# Reading a minibinder interface on a universal stress protein

An arginine on an exposed strand, with more arginines close by, gives this site its character. The target is a universal stress protein from Bradyrhizobium, and the binder is a 78-residue miniprotein. All structures and binding effects here are computed, and none is a laboratory measurement.

Target sequence: MKLIISATDGSEGAERAIAVAAEFARSSKAKVQLVHVGEDGLSSKQLMLLGQFRITEGDALDEISRRLFSRAKEIAEHRGATDIKTLSGGGDPAKVLIETIKTKQADAIVIGRRGRGSLRVFCSAVFLKSCRALRRAS

Starting binder: PSFEERLEKIIEELVREVYSLEELLELGLELLDKFEEAFAGEDADFFAIIIIKNGNAIAYQFVVDDGDTYVFRIELKQ

This is the structural model for those sequences.
């Protein structure tokens, strides 16, 4: 086993998938390819909120990606993964992941979700409650 | 209905014969999305491990609820 893909959407559910992928990679001495498949933009509500703080959509998407991969790498390294690459893609998650599997000749892929919600940015439990309230208002 | 009964119902509704890695991955994502929807507000995790070897693939679907782990397997139909 040479390469394991872990798909992350930045949710808490993705963290378990990353941890599983990293443990597989450690035990098999495989590389980890972290993949994030993002939406093409922010919602109107998200844009309006960010505009209040003078944050552009481009800056917000860059920061989201940076935080996602920083957190994902931290989790993977904690579980003993040592060779970690990152890749961002847009569009249909299945199509992006299939293309990545074929291009990188991956031996496995780990994907995950969690029942407590699905905010796409890293949030603390307190911040997550605020994000849920804002999302429901949309 | 019990957690297990709800889980089995989702599996019965969604699991189908799949003939390619793309179809298997799509099914895996559909199951995860449905689990997230059906068990919203519960402290449960869902993930899939898909092993890929010599043009074949096997998915192991995991559901973890309150210390209980449920696993089922989906293979490509020949």

That arginine is the target's R113. The binder's first strand pairs with the target's backbone from D107 to G115, while its second helix lies across the target's A94, L97, I98 and I101 and reaches R113. Each candidate is made from the running best, initially the starting design, and compared with it.

## 1. A44L

The binder's A44, on its first strand, makes a backbone hydrogen bond with the target's G115. Does A44L hurt binding?

No, predicted binding is essentially unchanged. Leucine keeps the bond, which needs no particular side chain, though the binder's L32 loses touch with the target's G112. The swap is not kept.

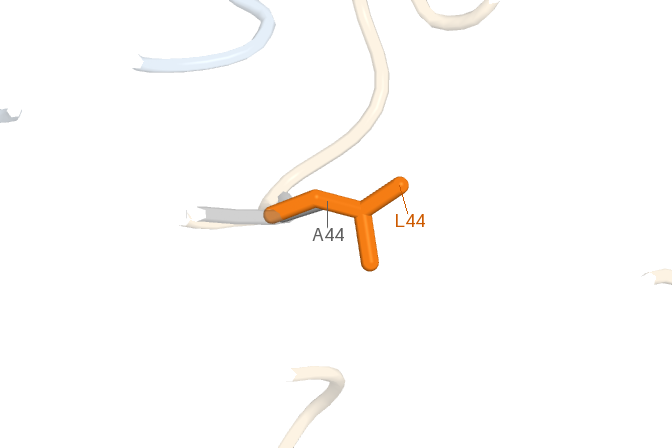
A44L, with no target residue near enough to draw; close-ups show old side chains in gray, new ones in orange and target residues in blue. Dashes in these pictures mark polar contacts in a single prediction; the text goes by what most predictions agree on, which may be fewer bonds.

## 2. D33G

D33, on the binder's second helix, forms a salt bridge with the target's R113. How does D33G compare with the running best?

It probably matches it. Glycine makes no lasting target contact, so the bridge seems dispensable, perhaps because water competes for exposed charges. The starting design stays.

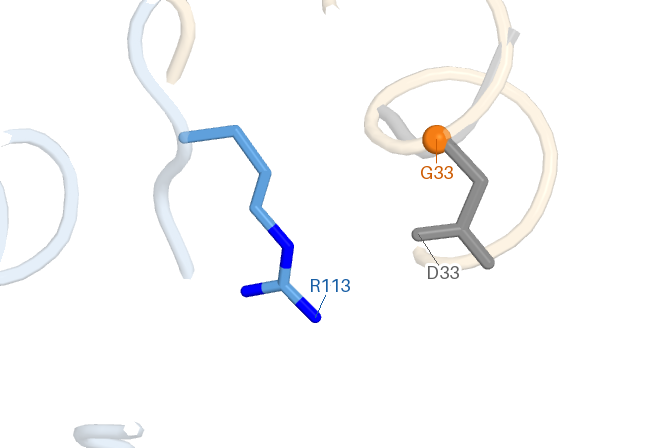
D33G beside the target's R113.

## 3. L25D

On the same helix, L25 rests against the target's A94, L97 and I98. If you tried L25D, what would you anticipate?

A steep predicted decline, and the swap is rejected. The binder no longer finds a reliable placement. Burying a carboxylate among nonpolar side chains strips away its water without supplying a partner, which likely explains the loss.

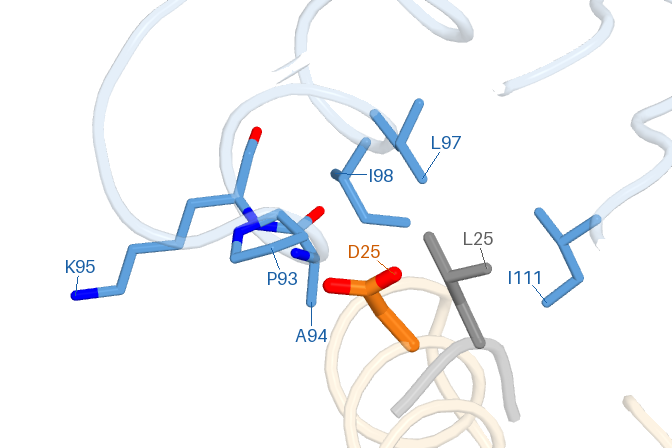
L25D laid onto the earlier pose, near the target's A94, L97, I98 and I111.

## 4. R73E

R73, on the binder's third strand, has no stable contact with the target. If R73E were made, would binding suffer?

No, it is predicted to improve, and this candidate becomes the running best. The binder settles differently, but E73 makes no stable contact either, so contacts do not explain the gain. A more negative binder may suit this arginine-rich site.

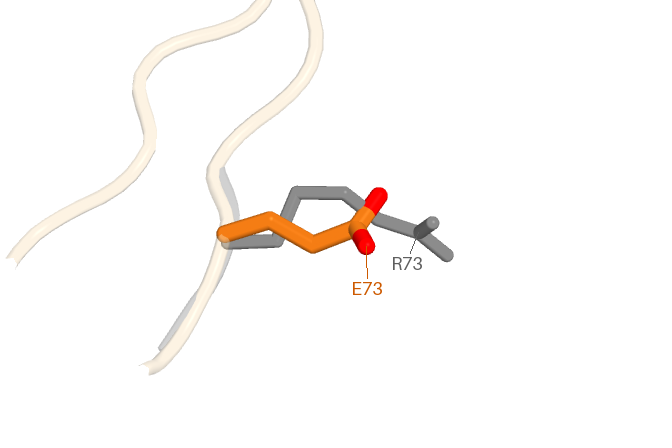
R73E, with no target residue close enough to draw.

## 5. E42D

E42, in the binder's loop before the first strand, only grazes the target's G115. Does E42D hurt binding?

No, modelled binding stays about level. The binder moves, yet aspartate brushes G115 just as lightly. With the charge preserved, there is presumably little to lose. The swap is set aside.

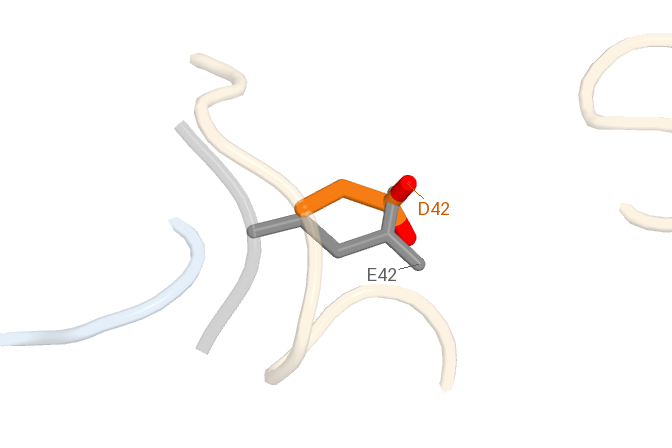
E42D, with no target residue in drawing range.

## 6. F46I

The binder's F46, on the first strand, lies against the target's R113 and R114 and bonds to the backbone of R113. How does F46I fare against the running best?

It probably performs about equally and is not kept. Isoleucine retains those contacts and adds a backbone bond to R114. As the binder repositions, its F39 and E42 gain hydrogen bonds to R114, while D43 and D45 lose their salt bridges to it and A44 loses its bond to the target's G115. A branched, strand-friendly hydrophobe apparently covers the arginine stems adequately.

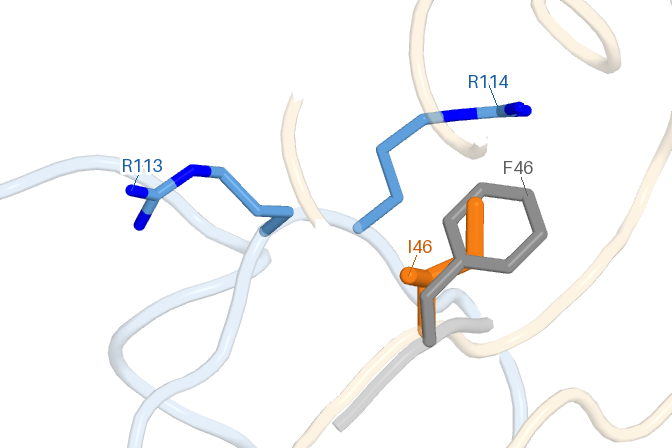
F46I with the target's R113 and R114, the old binder laid onto the new pose.

## 7. A44T

Return to the binder's A44 and its backbone bond with the target's G115. What would you expect from A44T?

Essentially no predicted change. In an altered pose, threonine loses that bond and only skims the target's R114, suggesting that this bond is not essential by itself. Alanine stays.

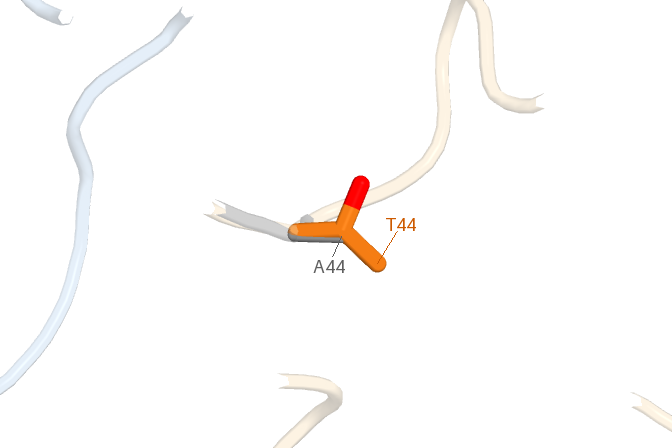
A44T, with the old binder laid onto the new pose and no target residue near enough to draw.

## 8. D45A and F47M

On the binder's first strand, D45 touches and forms salt bridges with the target's R16 and R114, while F47 meets the target's R16 and V20. With D45A and F47M together, would binding suffer?

Yes, it is predicted to weaken, and both swaps are dropped. Methionine reaches further, adding the target's A17, V110 and F122, but alanine merely touches R16. The binder shifts, and its D43 also loses a bridge to R114. Lost charge pairing is a plausible cause, though this candidate cannot separate the swaps.

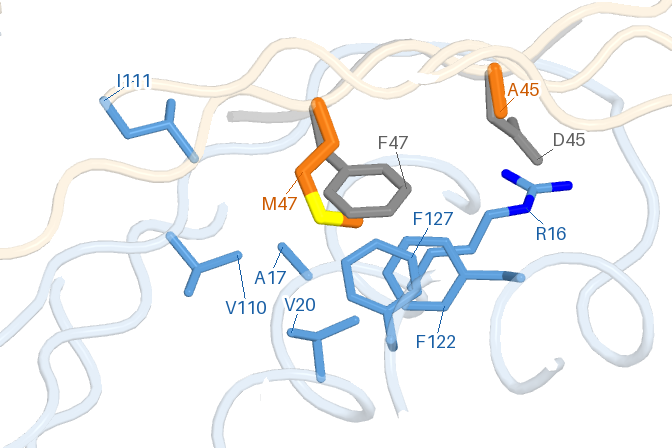
D45A and F47M near the target's R16, A17, V20, V110 and F122, the old binder laid onto the new pose.

## 9. L21I

L21, on the binder's second helix, nestles against the target's I98 and I101. Does L21I hurt binding?

Yes, severely in the prediction, so leucine stays. Isoleucine keeps I98 but misses I101, and the target's F24 trades the binder's I51 for I49. Branching nearer the backbone changes a side chain's reach and suits a helix less well, so shape probably matters here as well as hydrophobicity.

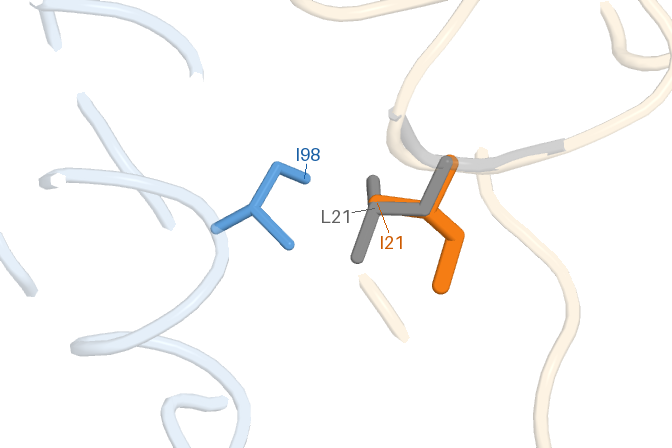
L21I beside the target's I98, the old binder laid onto the new pose.

## 10. E22W

Next door, the binder's E22 leans on the target's I98. How does E22W measure up to the running best?

It probably falls far short and is discarded. Tryptophan spreads over the target's A94, K95 and I98, but the binder is displaced. Despite gains elsewhere, its A48 and I49 lose side-chain contact with the target's I111 and V20, respectively. The bulky ring may disturb the fit, and a negative charge is lost too.

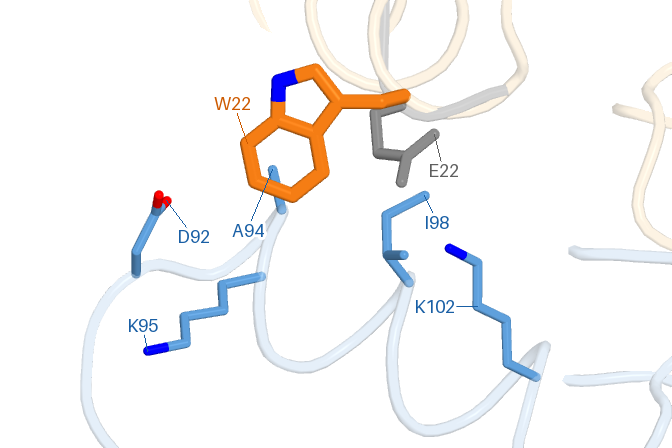
E22W among the target's D92, A94, K95, I98 and K102.

## 11. E26N and L29F

On the binder's second helix, E26 touches the target's A94, and L29 meets its P93, A94 and I111. If you tried E26N with L29F, what would you anticipate?

Much the same predicted binding, and neither is kept. The pose adjusts, asparagine hardly reaches A94, and phenylalanine sits against the target's L97 and I111. The ring plausibly replaces one nonpolar fit with another, although the swaps could offset each other.

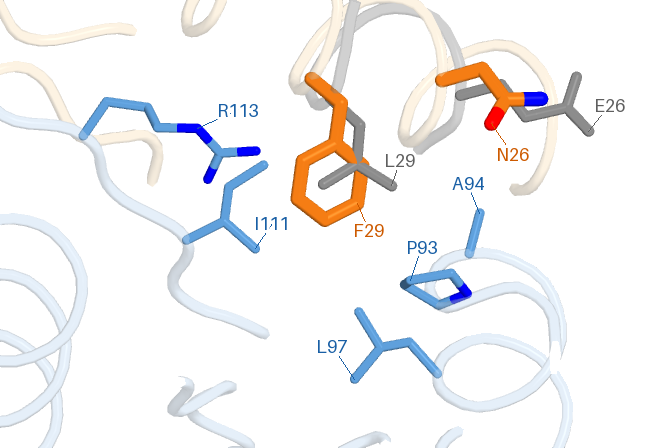
E26N and L29F near the target's P93, A94, L97 and I111.

## 12. L25S and D45P

The binder's L25 covers the target's A94, L97 and I98, and its D45 pairs with the target's R16 and R114. If L25S and D45P were made, would binding suffer?

Yes, predicted binding falls sharply, with no dependable docking arrangement, and the pair is rejected. Serine is small and polar for that patch, while proline removes a charge and fits poorly in a strand. Either could be responsible.

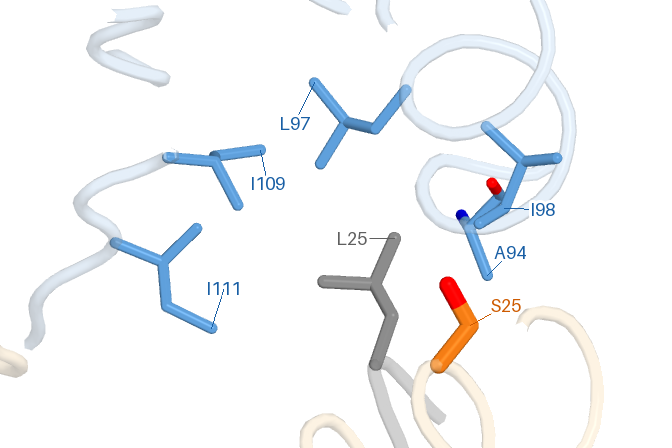
L25S laid onto the earlier pose, near the target's A94, L97, I98, I109 and I111.

## 13. F62Y and T69E

F62 and T69, on the binder's second and third strands, have no persistent target contacts. Do F62Y and T69E together hurt binding?

No, they are predicted to help, and both join R73E in the running best. Neither new residue holds onto the target, and the resettled binder even loses side-chain contacts with the target's G112 and I111. Contacts offer no explanation. Added negative charge might contribute, but neither swap can take the credit alone.

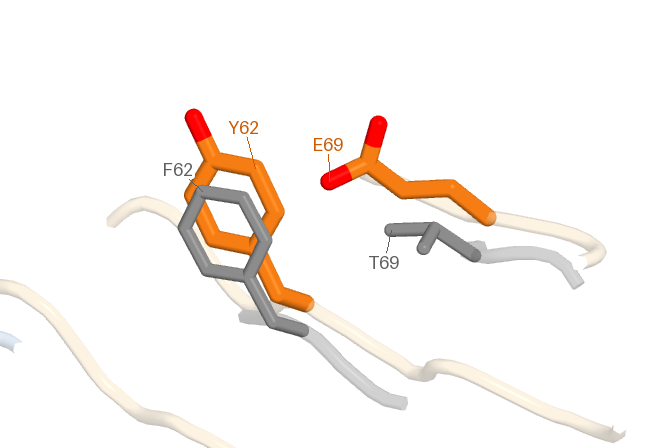
F62Y and T69E, with no target residue close enough to draw.

## 14. E36R

E36, on the binder's second helix, lies alongside the target's R113. How does E36R compare with the running best?

It probably does far worse and is dropped. The new arginine still touches R113, in a changed pose, bringing positive charges close together. Repulsion is the likely cost.

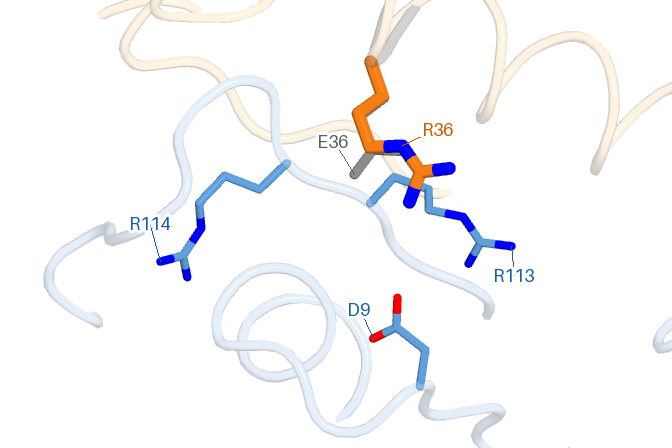
E36R near the target's D9, R113 and R114, the old binder laid onto the new pose.

## 15. D45G

The binder's D45 still forms salt bridges with the target's R16 and R114. What would you anticipate from D45G alone?

A predicted decline, so aspartate stays. Glycine only brushes the target's R16 and G117. The binder moves, its G41 and A44 lose their backbone bonds to the target's G115, and its D43 lets go of R114. Losing the charge and loosening the strand probably both contribute.

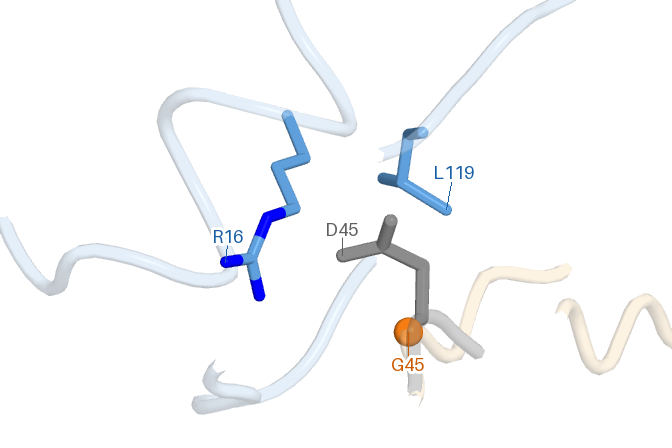
D45G near the target's R16 and L119, the old binder laid onto the new pose.

## 16. I11A and F47M

I11, on the binder's first helix, has no regular target contact, while F47 now meets the target's R16, A17 and V20. With I11A and F47M, would binding suffer?

No, it is expected to hold steady, and neither is kept. Alanine stays clear of the target, while methionine preserves the ring's contacts and adds the target's V110. A flexible hydrophobe seems acceptable here, which points toward D45A as the trouble in candidate 8.

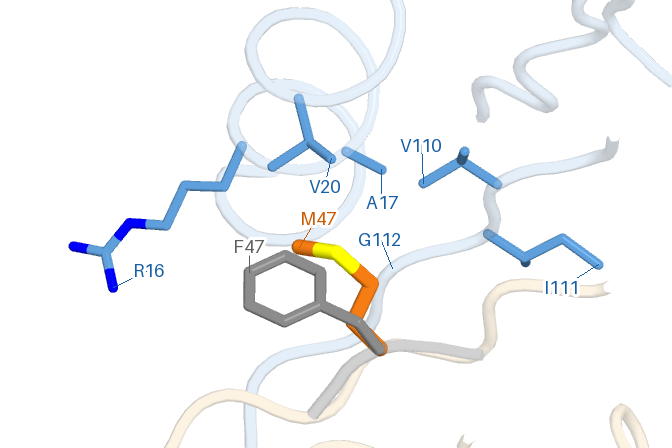
F47M among the target's R16, A17, V20 and V110.

## 17. F46D

The binder's F46 covers the target's R113 and R114 and bonds to the R113 backbone. Does F46D hurt binding?

Yes, modelled binding weakens, and the swap is rejected. Aspartate loses those contacts and just grazes the target's G112. The shifted binder gains contact with the target's I111 but loses its bonds to G115 and the bridge from its D43 to R114. Since isoleucine is tolerated, this position seems to need nonpolar bulk more than an opposite charge.

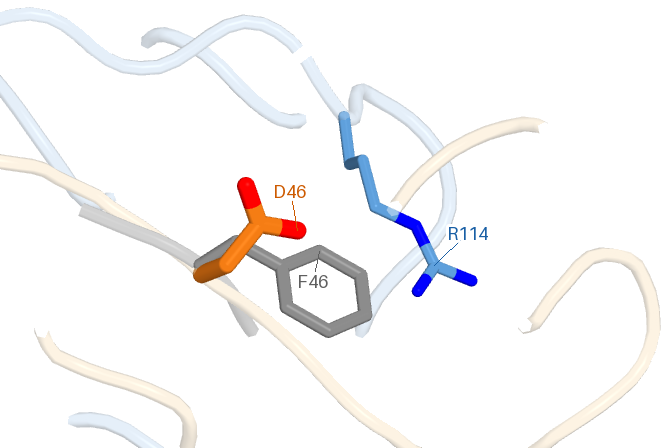
F46D beside the target's R114, the old binder laid onto the new pose.

## 18. E36D and F46Y

The binder's E36 and F46 both rest against the target's R113, with F46 also reaching R114. How do E36D and F46Y together compare with the running best?

They probably underperform it and are dropped. Tyrosine keeps phenylalanine's contacts, but the shorter aspartate scarcely reaches either arginine. The binder moves, again losing its bonds to the target's G115 and the bridge from its D43 to R114. Shorter reach or the added hydroxyl could be at fault.

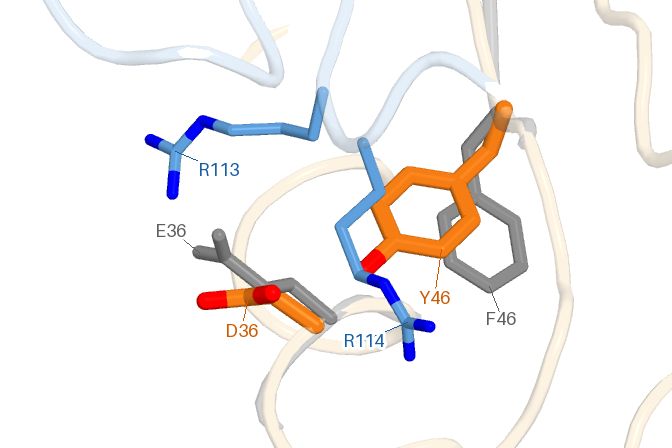
E36D and F46Y with the target's R113 and R114, the old binder laid onto the new pose.

## 19. A40G and E42D

In the binder's loop, A40 lightly touches the target's G115, and E42 now makes a backbone bond with the target's R116. If you tried A40G with E42D, what would you expect?

A predicted decline, and neither is kept. Both positions lose contact as the binder shifts, and its G41 loses a backbone bond to G115. E42D alone is neutral in candidate 5, so glycine's flexibility is a suspect, but that earlier design lacks the bond from E42 to R116.

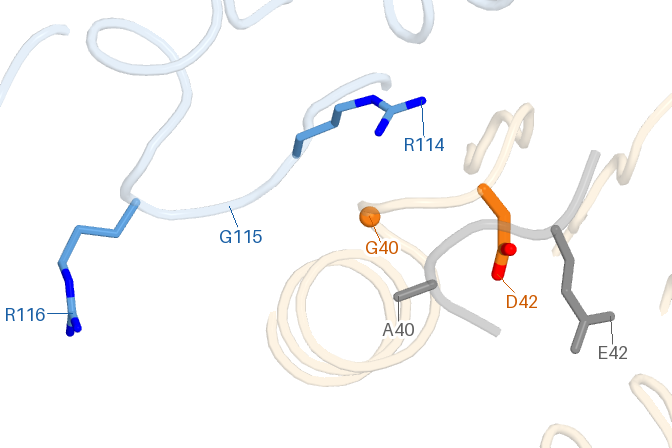
A40G and E42D near the target's R114, G115 and R116.

## What this target wants

The overall best is candidate 13, carrying F62Y, T69E and R73E. It is predicted to bind far better than the start, with a confidently modelled interface.

Final binder: PSFEERLEKIIEELVREVYSLEELLELGLELLDKFEEAFAGEDADFFAIIIIKNGNAIAYQYVVDDGDEYVFEIELKQ

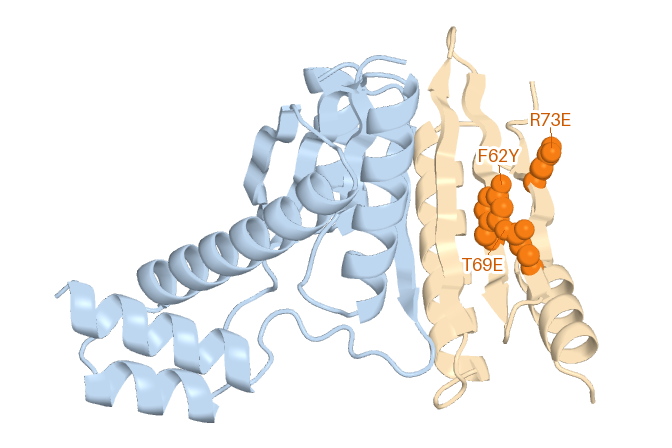
The final complex, with the target pale blue, the binder pale orange and side chains that differ from the start as orange spheres.

The predictions favor a binder strand whose F46, A48, I50 and I52 pair with the target's backbone at R113, I111, I109 and D107, preceded by a loop that bonds to the target's G115 and R116. On the binder's helix, they favor leucine at 21 and 25 against the target's nonpolar patch around I98. Binder positions 29, 46 and 47 appear more accommodating, accepting another sizable hydrophobe.

Facing the target's arginines, the predictions favor aspartate at binder position 45 and glutamate at 36, while the bridge from D33 appears optional. They count against polar residues at 25, isoleucine at 21, tryptophan at 22, arginine at 36, aspartate at 46 and glycine at 45. Both predicted gains add negative charge away from direct contact, so the modelled preference may be for an intact interface on a more acidic binder.